# A nanobody against a Paenibacillus DUF1572 protein

The starting design is a 117-residue nanobody set against a largely helical surface of a DUF1572 family protein from Paenibacillus. All structures and binding changes here come from computation, not experiment.

Target sequence: MKYEFHREWLTKKFEEIRRRLLKAIDQLNEQQLNWVPSASVQSIPSILRHIEDNIMIRVRNSILLEELACDRRSLLEQAHMTKEEAIDLVDRNMLLIINVLNDVSDETLEQLQEVRGKLRSNLDMLHQCAAHYSEHMGQVFYLAKLSLGDSYHTTSV

Starting nanobody: QVQLVESGGGLVQAGGSLRLSCAASGITIKDSMLAWYRQDPGKQRALVARIFTKGSAYYDDSVKGRFTISRDNAKNTVHLQMNSLKPEDTAVYYCNAFNLKAQRNYWGQGTQVTVSS

Backbone model:
Amino acid sequence: MKYEFHREWLTKKFEEIRRRLLKAIDQLNEQQLNWVPSASVQSIPSILRHIEDNIMIRVRNSILLEELACDRRSLLEQAHMTKEEAIDLVDRNMLLIINVLNDVSDETLEQLQEVRGKLRSNLDMLHQCAAHYSEHMGQVFYLAKLSLGDSYHTTSV
Amino acid sequence: QVQLVESGGGLVQAGGSLRLSCAASGITIKDSMLAWYRQDPGKQRALVARIFTKGSAYYDDSVKGRFTISRDNAKNTVHLQMNSLKPEDTAVYYCNAFNLKAQRNYWGQGTQVTVSS
């Protein structure tokens, strides 16, 4: 298999993102989880919905060729979640990417898609996803740390 | 020619169960990711559940814990067990196969599920 190293690396990365997001969310009560710092700052639920929307576009639509849903959420909409909903969102979306990554053929990974006027392979785009969601994971950690202060436990390990 | 044929839809009272079945011909489903979608009037089809080639499943949040997708590669069929049905589950349900070799989606014609209160 031509891309065994890449599939393994990406799988480990998405598993890390899943685990670390869950560890951060687990430390919060629902009030802290749903805290909206200001009108200009996305809450943790809004960040999680953004990740889900990105996966819908980059993976479900672009790789699996699924039709996009008509009702996309505005990035300005505040989302509210229970802890169970947030945990489930993280689990189902990260496991979706991992399953897609391991089901698709090498030829599907090599296929090109157009992203903002440039051609990118699906494999390149999956690496972009890992980087993009890691950025958002950092935002989630920072918000959790602001809420918890000295009680915050780091998610790395 | 590829065909997906759904069965098992119908009318059921809230809290009841239905089992949808989809028989495939013209493709071998072992080479496909399989899914069930629903369509509400005036909207595009929305994913309800997907099952990957190795048997892992993905569920929309609204049906997790109530619905179970399964595949039978030997019989070339996919199923959706729908438990604890709610009026909000009323829709036309479509069988879908994304064939990995063809890199193409195939669709059934749909089956109506109606859940009365």

Numbering runs sequentially along each chain rather than following an antibody scheme.

The binder's CDR2 lies along the target helix spanning Arg92 to Asp103. CDR3 reaches the target's Leu64, Leu65, Thr108 and Gln111, while the framework forms salt bridges with the target's Glu67, Asp71, Asp88 and Arg92. Each round alters the parent sequence, meaning the best design so far, and is compared with it.

## Round 1: Thr28Ser and Gln103Glu

In which direction do Thr28Ser and Gln103Glu push predicted binding?

Nowhere much, so the parent sequence stays. Position 28 in CDR1 has no lasting contact either way. In CDR3, Glu103 keeps glutamine's hydrogen bonds to the target's Thr108 and Gln111 and adds others, including one to its Ser105. This polar patch appears to accept either amide or acid.

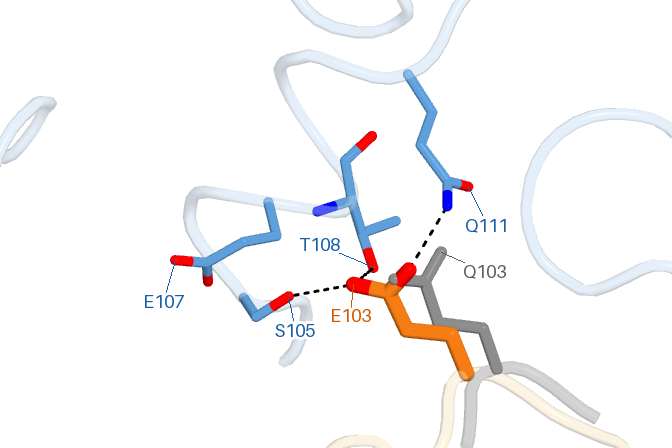
Gln103Glu beside the target's Ser105, Thr108 and Gln111, with the old side chain gray, the new one orange and target residues blue. In every panel, a dashed line is a polar contact in that particular model; the text counts only contacts that most of the models share.

## Round 2: Phe98Leu and Asn105Asp

Is binding preserved with Phe98Leu and Asn105Asp?

No, it is predicted to fall sharply. In the parent's CDR3, Phe98 rests on the target's Leu65, and Asn105 hydrogen-bonds to the backbone of the target's Leu64. The variant has no reliable placement. Aspartate cannot donate a hydrogen bond and would bring negative charge near the target's Glu66, which may explain the loss.

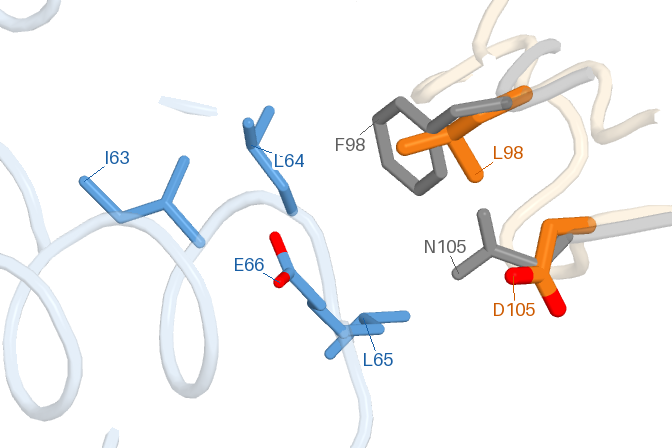
Phe98Leu and Asn105Asp laid onto the parent's pose, near the target's Leu64, Leu65 and Glu66.

## Round 3: Thr53Ser and Tyr58Phe

Would you expect Thr53Ser and Tyr58Phe to destabilise the complex?

Yes, it is likely destabilised. In CDR2, Thr53 touches and hydrogen-bonds to the target's Asp103, while Tyr58 lies against the target's Arg92 and Leu96. Only a methyl and a hydroxyl are removed, yet the docking becomes uncertain. Either group could matter.

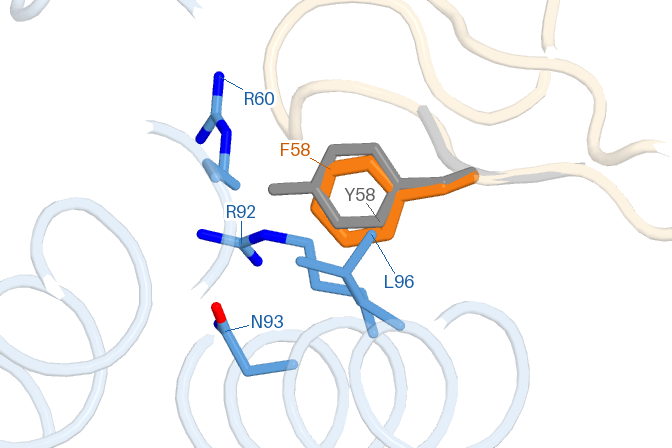
Tyr58Phe laid onto the parent's pose, near the target's Arg60, Arg92 and Leu96.

## Round 4: Phe98Ser and Leu100Ile

Imagine a binder differing from the parent sequence only by Phe98Ser and Leu100Ile. How would its affinity compare?

Predicted affinity is lower. The parent's Leu100, in CDR3, only grazes the target's Asp103 and Val104, whereas Phe98 covers the target's Leu65. No dependable pose emerges, but small, polar serine plausibly leaves that leucine without a partner.

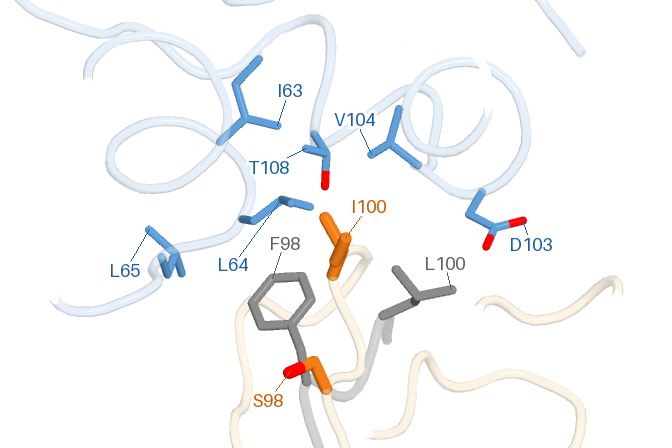
Phe98Ser and Leu100Ile with the target's Leu64, Leu65, Asp103 and Val104.

## Round 5: Phe52Trp and Ser56His

Which way do Phe52Trp and Ser56His move binding?

Steeply downward, by prediction. In CDR2, Phe52 sits against the target's Leu96, Asn99, Val100 and Asp103, and Ser56 hydrogen-bonds to that same Asn99. The variant cannot be placed with confidence. Tryptophan may be too bulky for the site, though histidine could contribute.

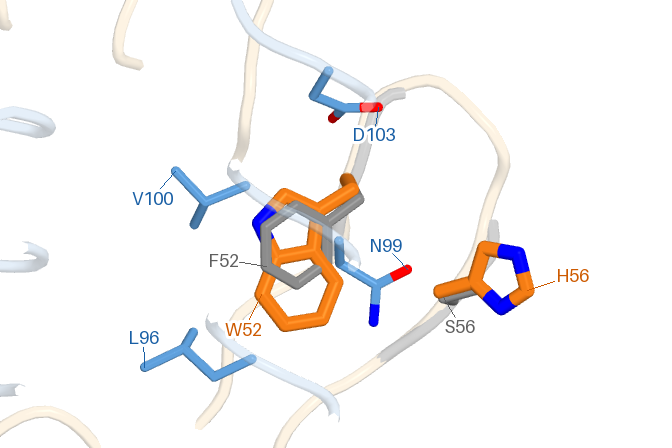
Phe52Trp and Ser56His laid onto the parent's pose, by the target's Leu96, Asn99, Val100 and Asp103.

## Round 6: Phe52Gly and Ser56Thr

Does binding survive Phe52Gly and Ser56Thr?

Predicted binding is reduced, and the pose is unresolved. Threonine retains a hydroxyl that could reach the target's Asn99, but glycine removes the whole ring from the helix face. Lost packing is the likelier cause.

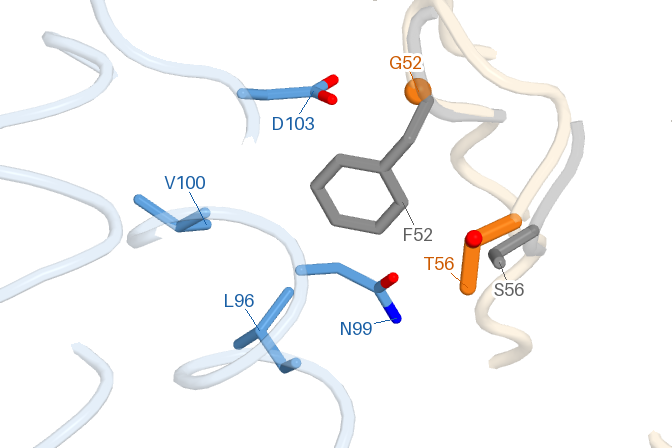
Phe52Gly and Ser56Thr laid onto the parent's pose, by the target's Leu96, Asn99, Val100 and Asp103.

## Round 7: Ile29Phe and Met33Ile

Should Ile29Phe and Met33Ile destabilise the complex?

No, it is likely stabilised, and this variant becomes the parent sequence. Position 29 in CDR1 makes no persistent target contact before or after. Ile33 keeps methionine's contact with the target's Asp103 but loses the target's Leu64, while the binder's Leu100 settles against the target's Val104. These contacts do not clearly explain the gain.

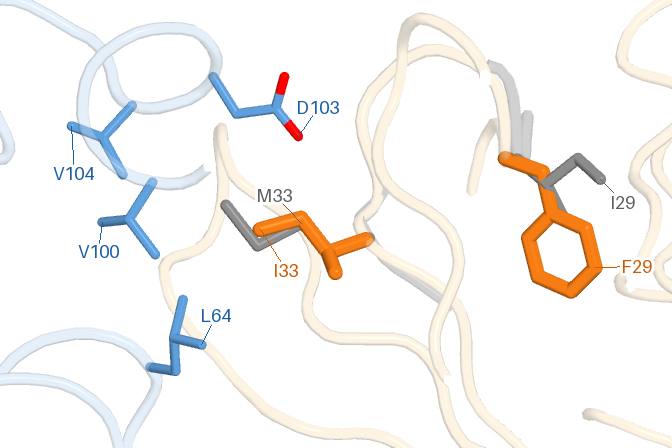
Ile29Phe and Met33Ile with the target's Leu64, Asp103 and Val104.

## Round 8: Arg50Leu and Phe52Leu

Suppose the parent sequence acquires Arg50Leu and Phe52Leu. How would affinity compare?

It is predicted to be far lower, with no convincing pose. Arg50 in CDR2 touches the target's Leu64 and forms a salt bridge with its Glu66, despite lying near its positively charged Arg60. Leucine cannot make that bridge, and the second leucine probably covers the helix less well than Phe52.

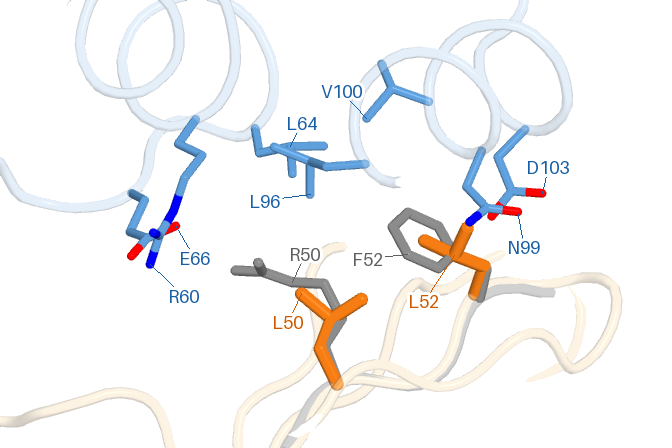
Arg50Leu and Phe52Leu laid onto the parent's pose, near the target's Arg60, Leu64, Glu66 and Val100.

## Round 9: Thr53Asn and Asn105Ile

In which direction do Thr53Asn and Asn105Ile push binding?

Far downward in the prediction. The parent's Thr53 hydrogen-bonds to the target's Asp103, and its Asn105 to the backbone of the target's Leu64 and Leu65. The variant's position is uncertain, but isoleucine's side chain cannot hydrogen-bond, and asparagine may fit poorly in threonine's place.

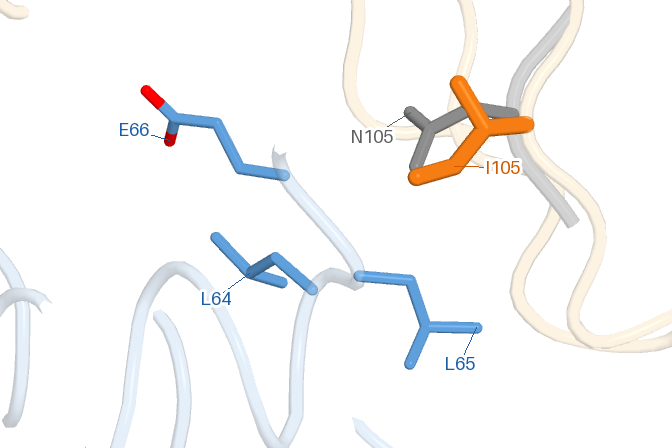
Asn105Ile laid onto the parent's pose, beside the target's Leu64, Leu65 and Glu66.

## Round 10: Phe98Leu and Leu100Ile

Is binding preserved with Phe98Leu and Leu100Ile?

Yes, predicted binding is essentially preserved, and the parent sequence stays. Leu98 holds the target's Leu64 but gives up its Leu65. Ile100 keeps the target's Asp103 and Val104 and adds its Ser105, while the binder's Asn105 loses its bond to the target's Leu64. This tolerance points to Asn105Asp and Phe98Ser as the culprits in rounds 2 and 4, although the parent has since changed.

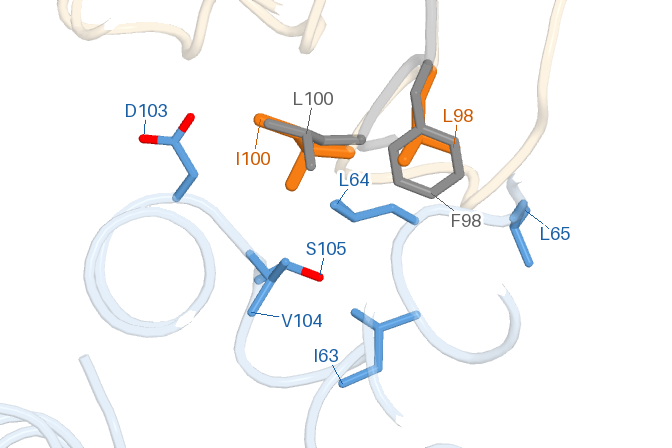
Phe98Leu and Leu100Ile with the target's Leu64, Leu65, Val104 and Ser105.

## Round 11: Ser56Phe and Phe98Tyr

Would you expect Ser56Phe and Phe98Tyr to destabilise the complex?

No, it is predicted to be much more stable, and both substitutions enter the parent sequence. Phe56 trades serine's hydrogen bond to the target's Asn99 for packing across its Leu95, Leu96 and Asn99. Tyr98 still lies on the target's Leu64 and Leu65 and adds a hydrogen bond to the backbone of its Ile63. Burying leucines and satisfying a backbone group could both help, but their shares cannot be separated.

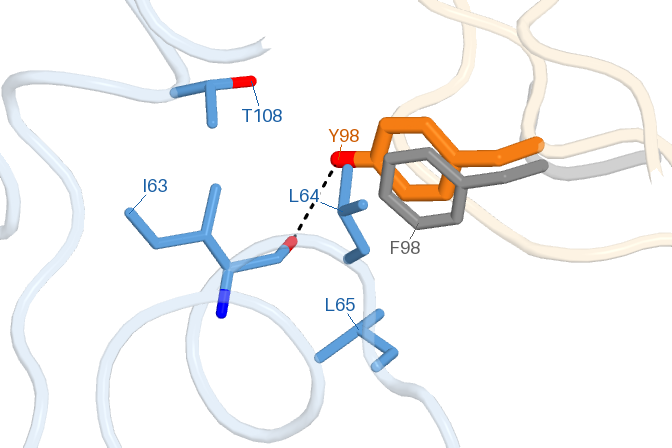
Phe98Tyr beside the target's Ile63, Leu64 and Leu65.

## Round 12: Phe56Arg and Asn105Ser

Imagine the parent sequence with Phe56Arg and Asn105Ser. How would affinity compare?

Computed affinity is lower, and the binder docks differently. Arg56 leaves the leucine patch to form a salt bridge with the target's Glu4, near its Arg7 and Asn102. Ser105 has no lasting contact to replace asparagine's backbone bond. The new bridge apparently cannot repay these losses.

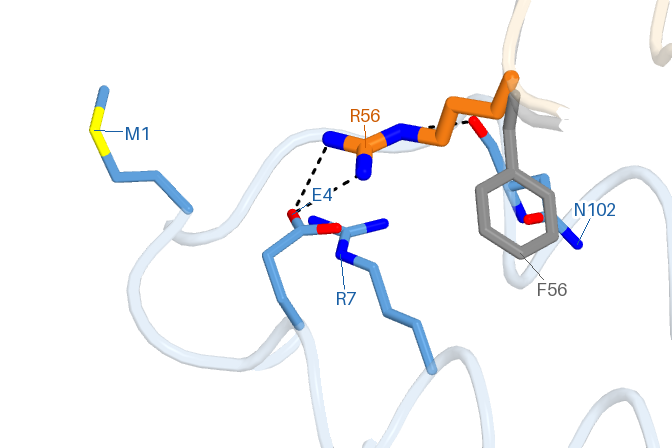
Phe56Arg by the target's Glu4, Arg7 and Asn102, with the parent laid onto the variant's pose.

## Round 13: Phe52Leu and Phe56Leu

Where do Phe52Leu and Phe56Leu send binding?

Sharply downward, according to the prediction, and no trustworthy pose remains. The parent's two rings cover the target helix from Leu95 to Asp103. Leucines are also hydrophobic, so size and flat shape seem to matter at one or both positions.

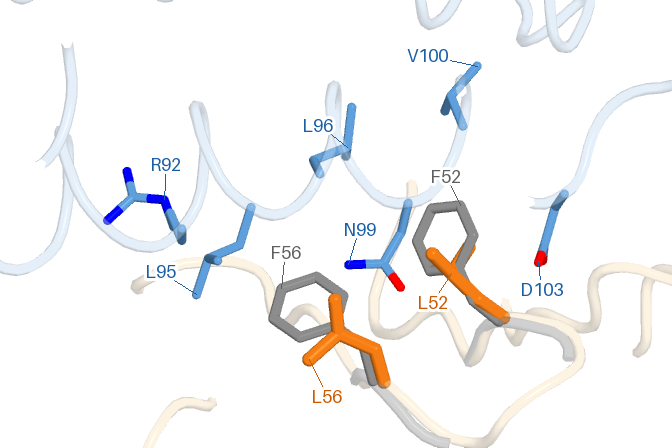
Phe52Leu and Phe56Leu laid onto the parent's pose, along the target's Leu95, Leu96, Asn99 and Val100.

## Round 14: Thr53Arg and Tyr58Val

Does binding hold up with Thr53Arg and Tyr58Val?

No, it is predicted to weaken. Arg53 keeps packing and a backbone hydrogen bond with the target's Asp103, but loses threonine's side-chain bond and forms no salt bridge. Val58 seems too short to replace tyrosine, losing contact with the target's Arg60, Arg92 and Leu96, including a hydrogen bond to Arg60.

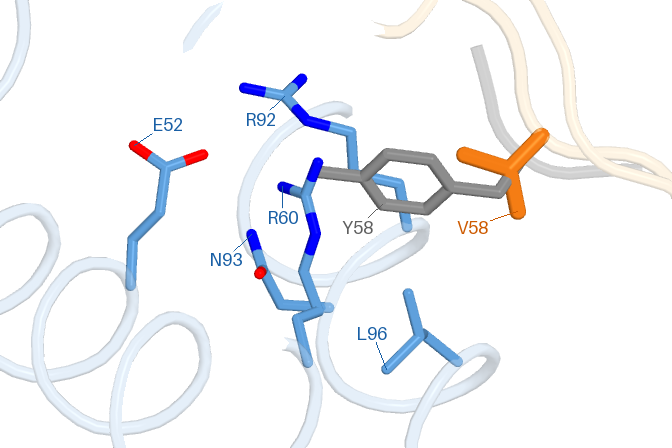
Tyr58Val near the target's Arg60, Arg92 and Leu96.

## Round 15: Tyr58Arg and Asn105Leu

Are Tyr58Arg and Asn105Leu likely to destabilise the complex?

Yes, the modelled complex is less stable and adopts another pose. Arg58 now pairs with the target's Glu4 and hydrogen-bonds to its Asn102, perhaps repelled by the arginines that tyrosine lay against. Leu105 loses the backbone bond and only brushes the target.

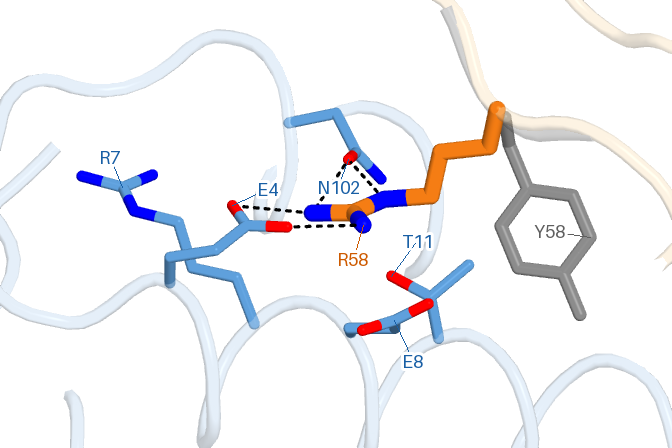
Tyr58Arg by the target's Glu4, Glu8 and Asn102, with the parent laid onto the variant's pose.

## The resulting design

The best design comes from round 11 and carries Ile29Phe, Met33Ile, Ser56Phe and Phe98Tyr. It is predicted to bind far better than the start, with a confidently modelled interface.

Final nanobody: QVQLVESGGGLVQAGGSLRLSCAASGITFKDSILAWYRQDPGKQRALVARIFTKGFAYYDDSVKGRFTISRDNAKNTVHLQMNSLKPEDTAVYYCNAYNLKAQRNYWGQGTQVTVSS

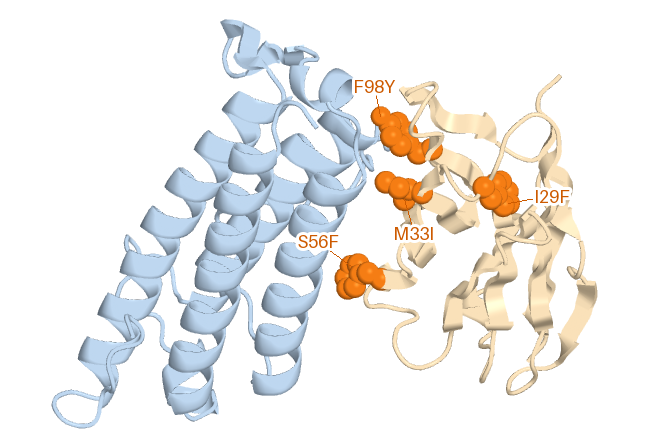
The final complex, target pale blue and binder pale orange, with side chains that differ from the start as orange spheres.

## What does this target want from a binder?

Because substitutions came in pairs, preferences at single positions are inferences. The predictions favor aromatic cover of the target's Leu95 to Asp103 helix by the binder's Phe52, Phe56 and Tyr58. They also favor a large hydrophobic side chain at binder position 98, with tyrosine able to reach the target's backbone as well.

Among the binder's polar residues, they favor keeping Thr53 against the target's Asp103, Asn105 against the target's Leu64 backbone, and Arg50 paired with the target's Glu66, alongside the framework salt bridges. Binder positions 28, 100 and 103 appear to tolerate conservative changes.

The predictions argue against enlarging or shrinking Phe52, replacing Thr53, Tyr58 or Asn105, and putting serine at 98. Arginine at 56 or 58 is also best avoided, since both variants carrying it shift pose and lose predicted affinity.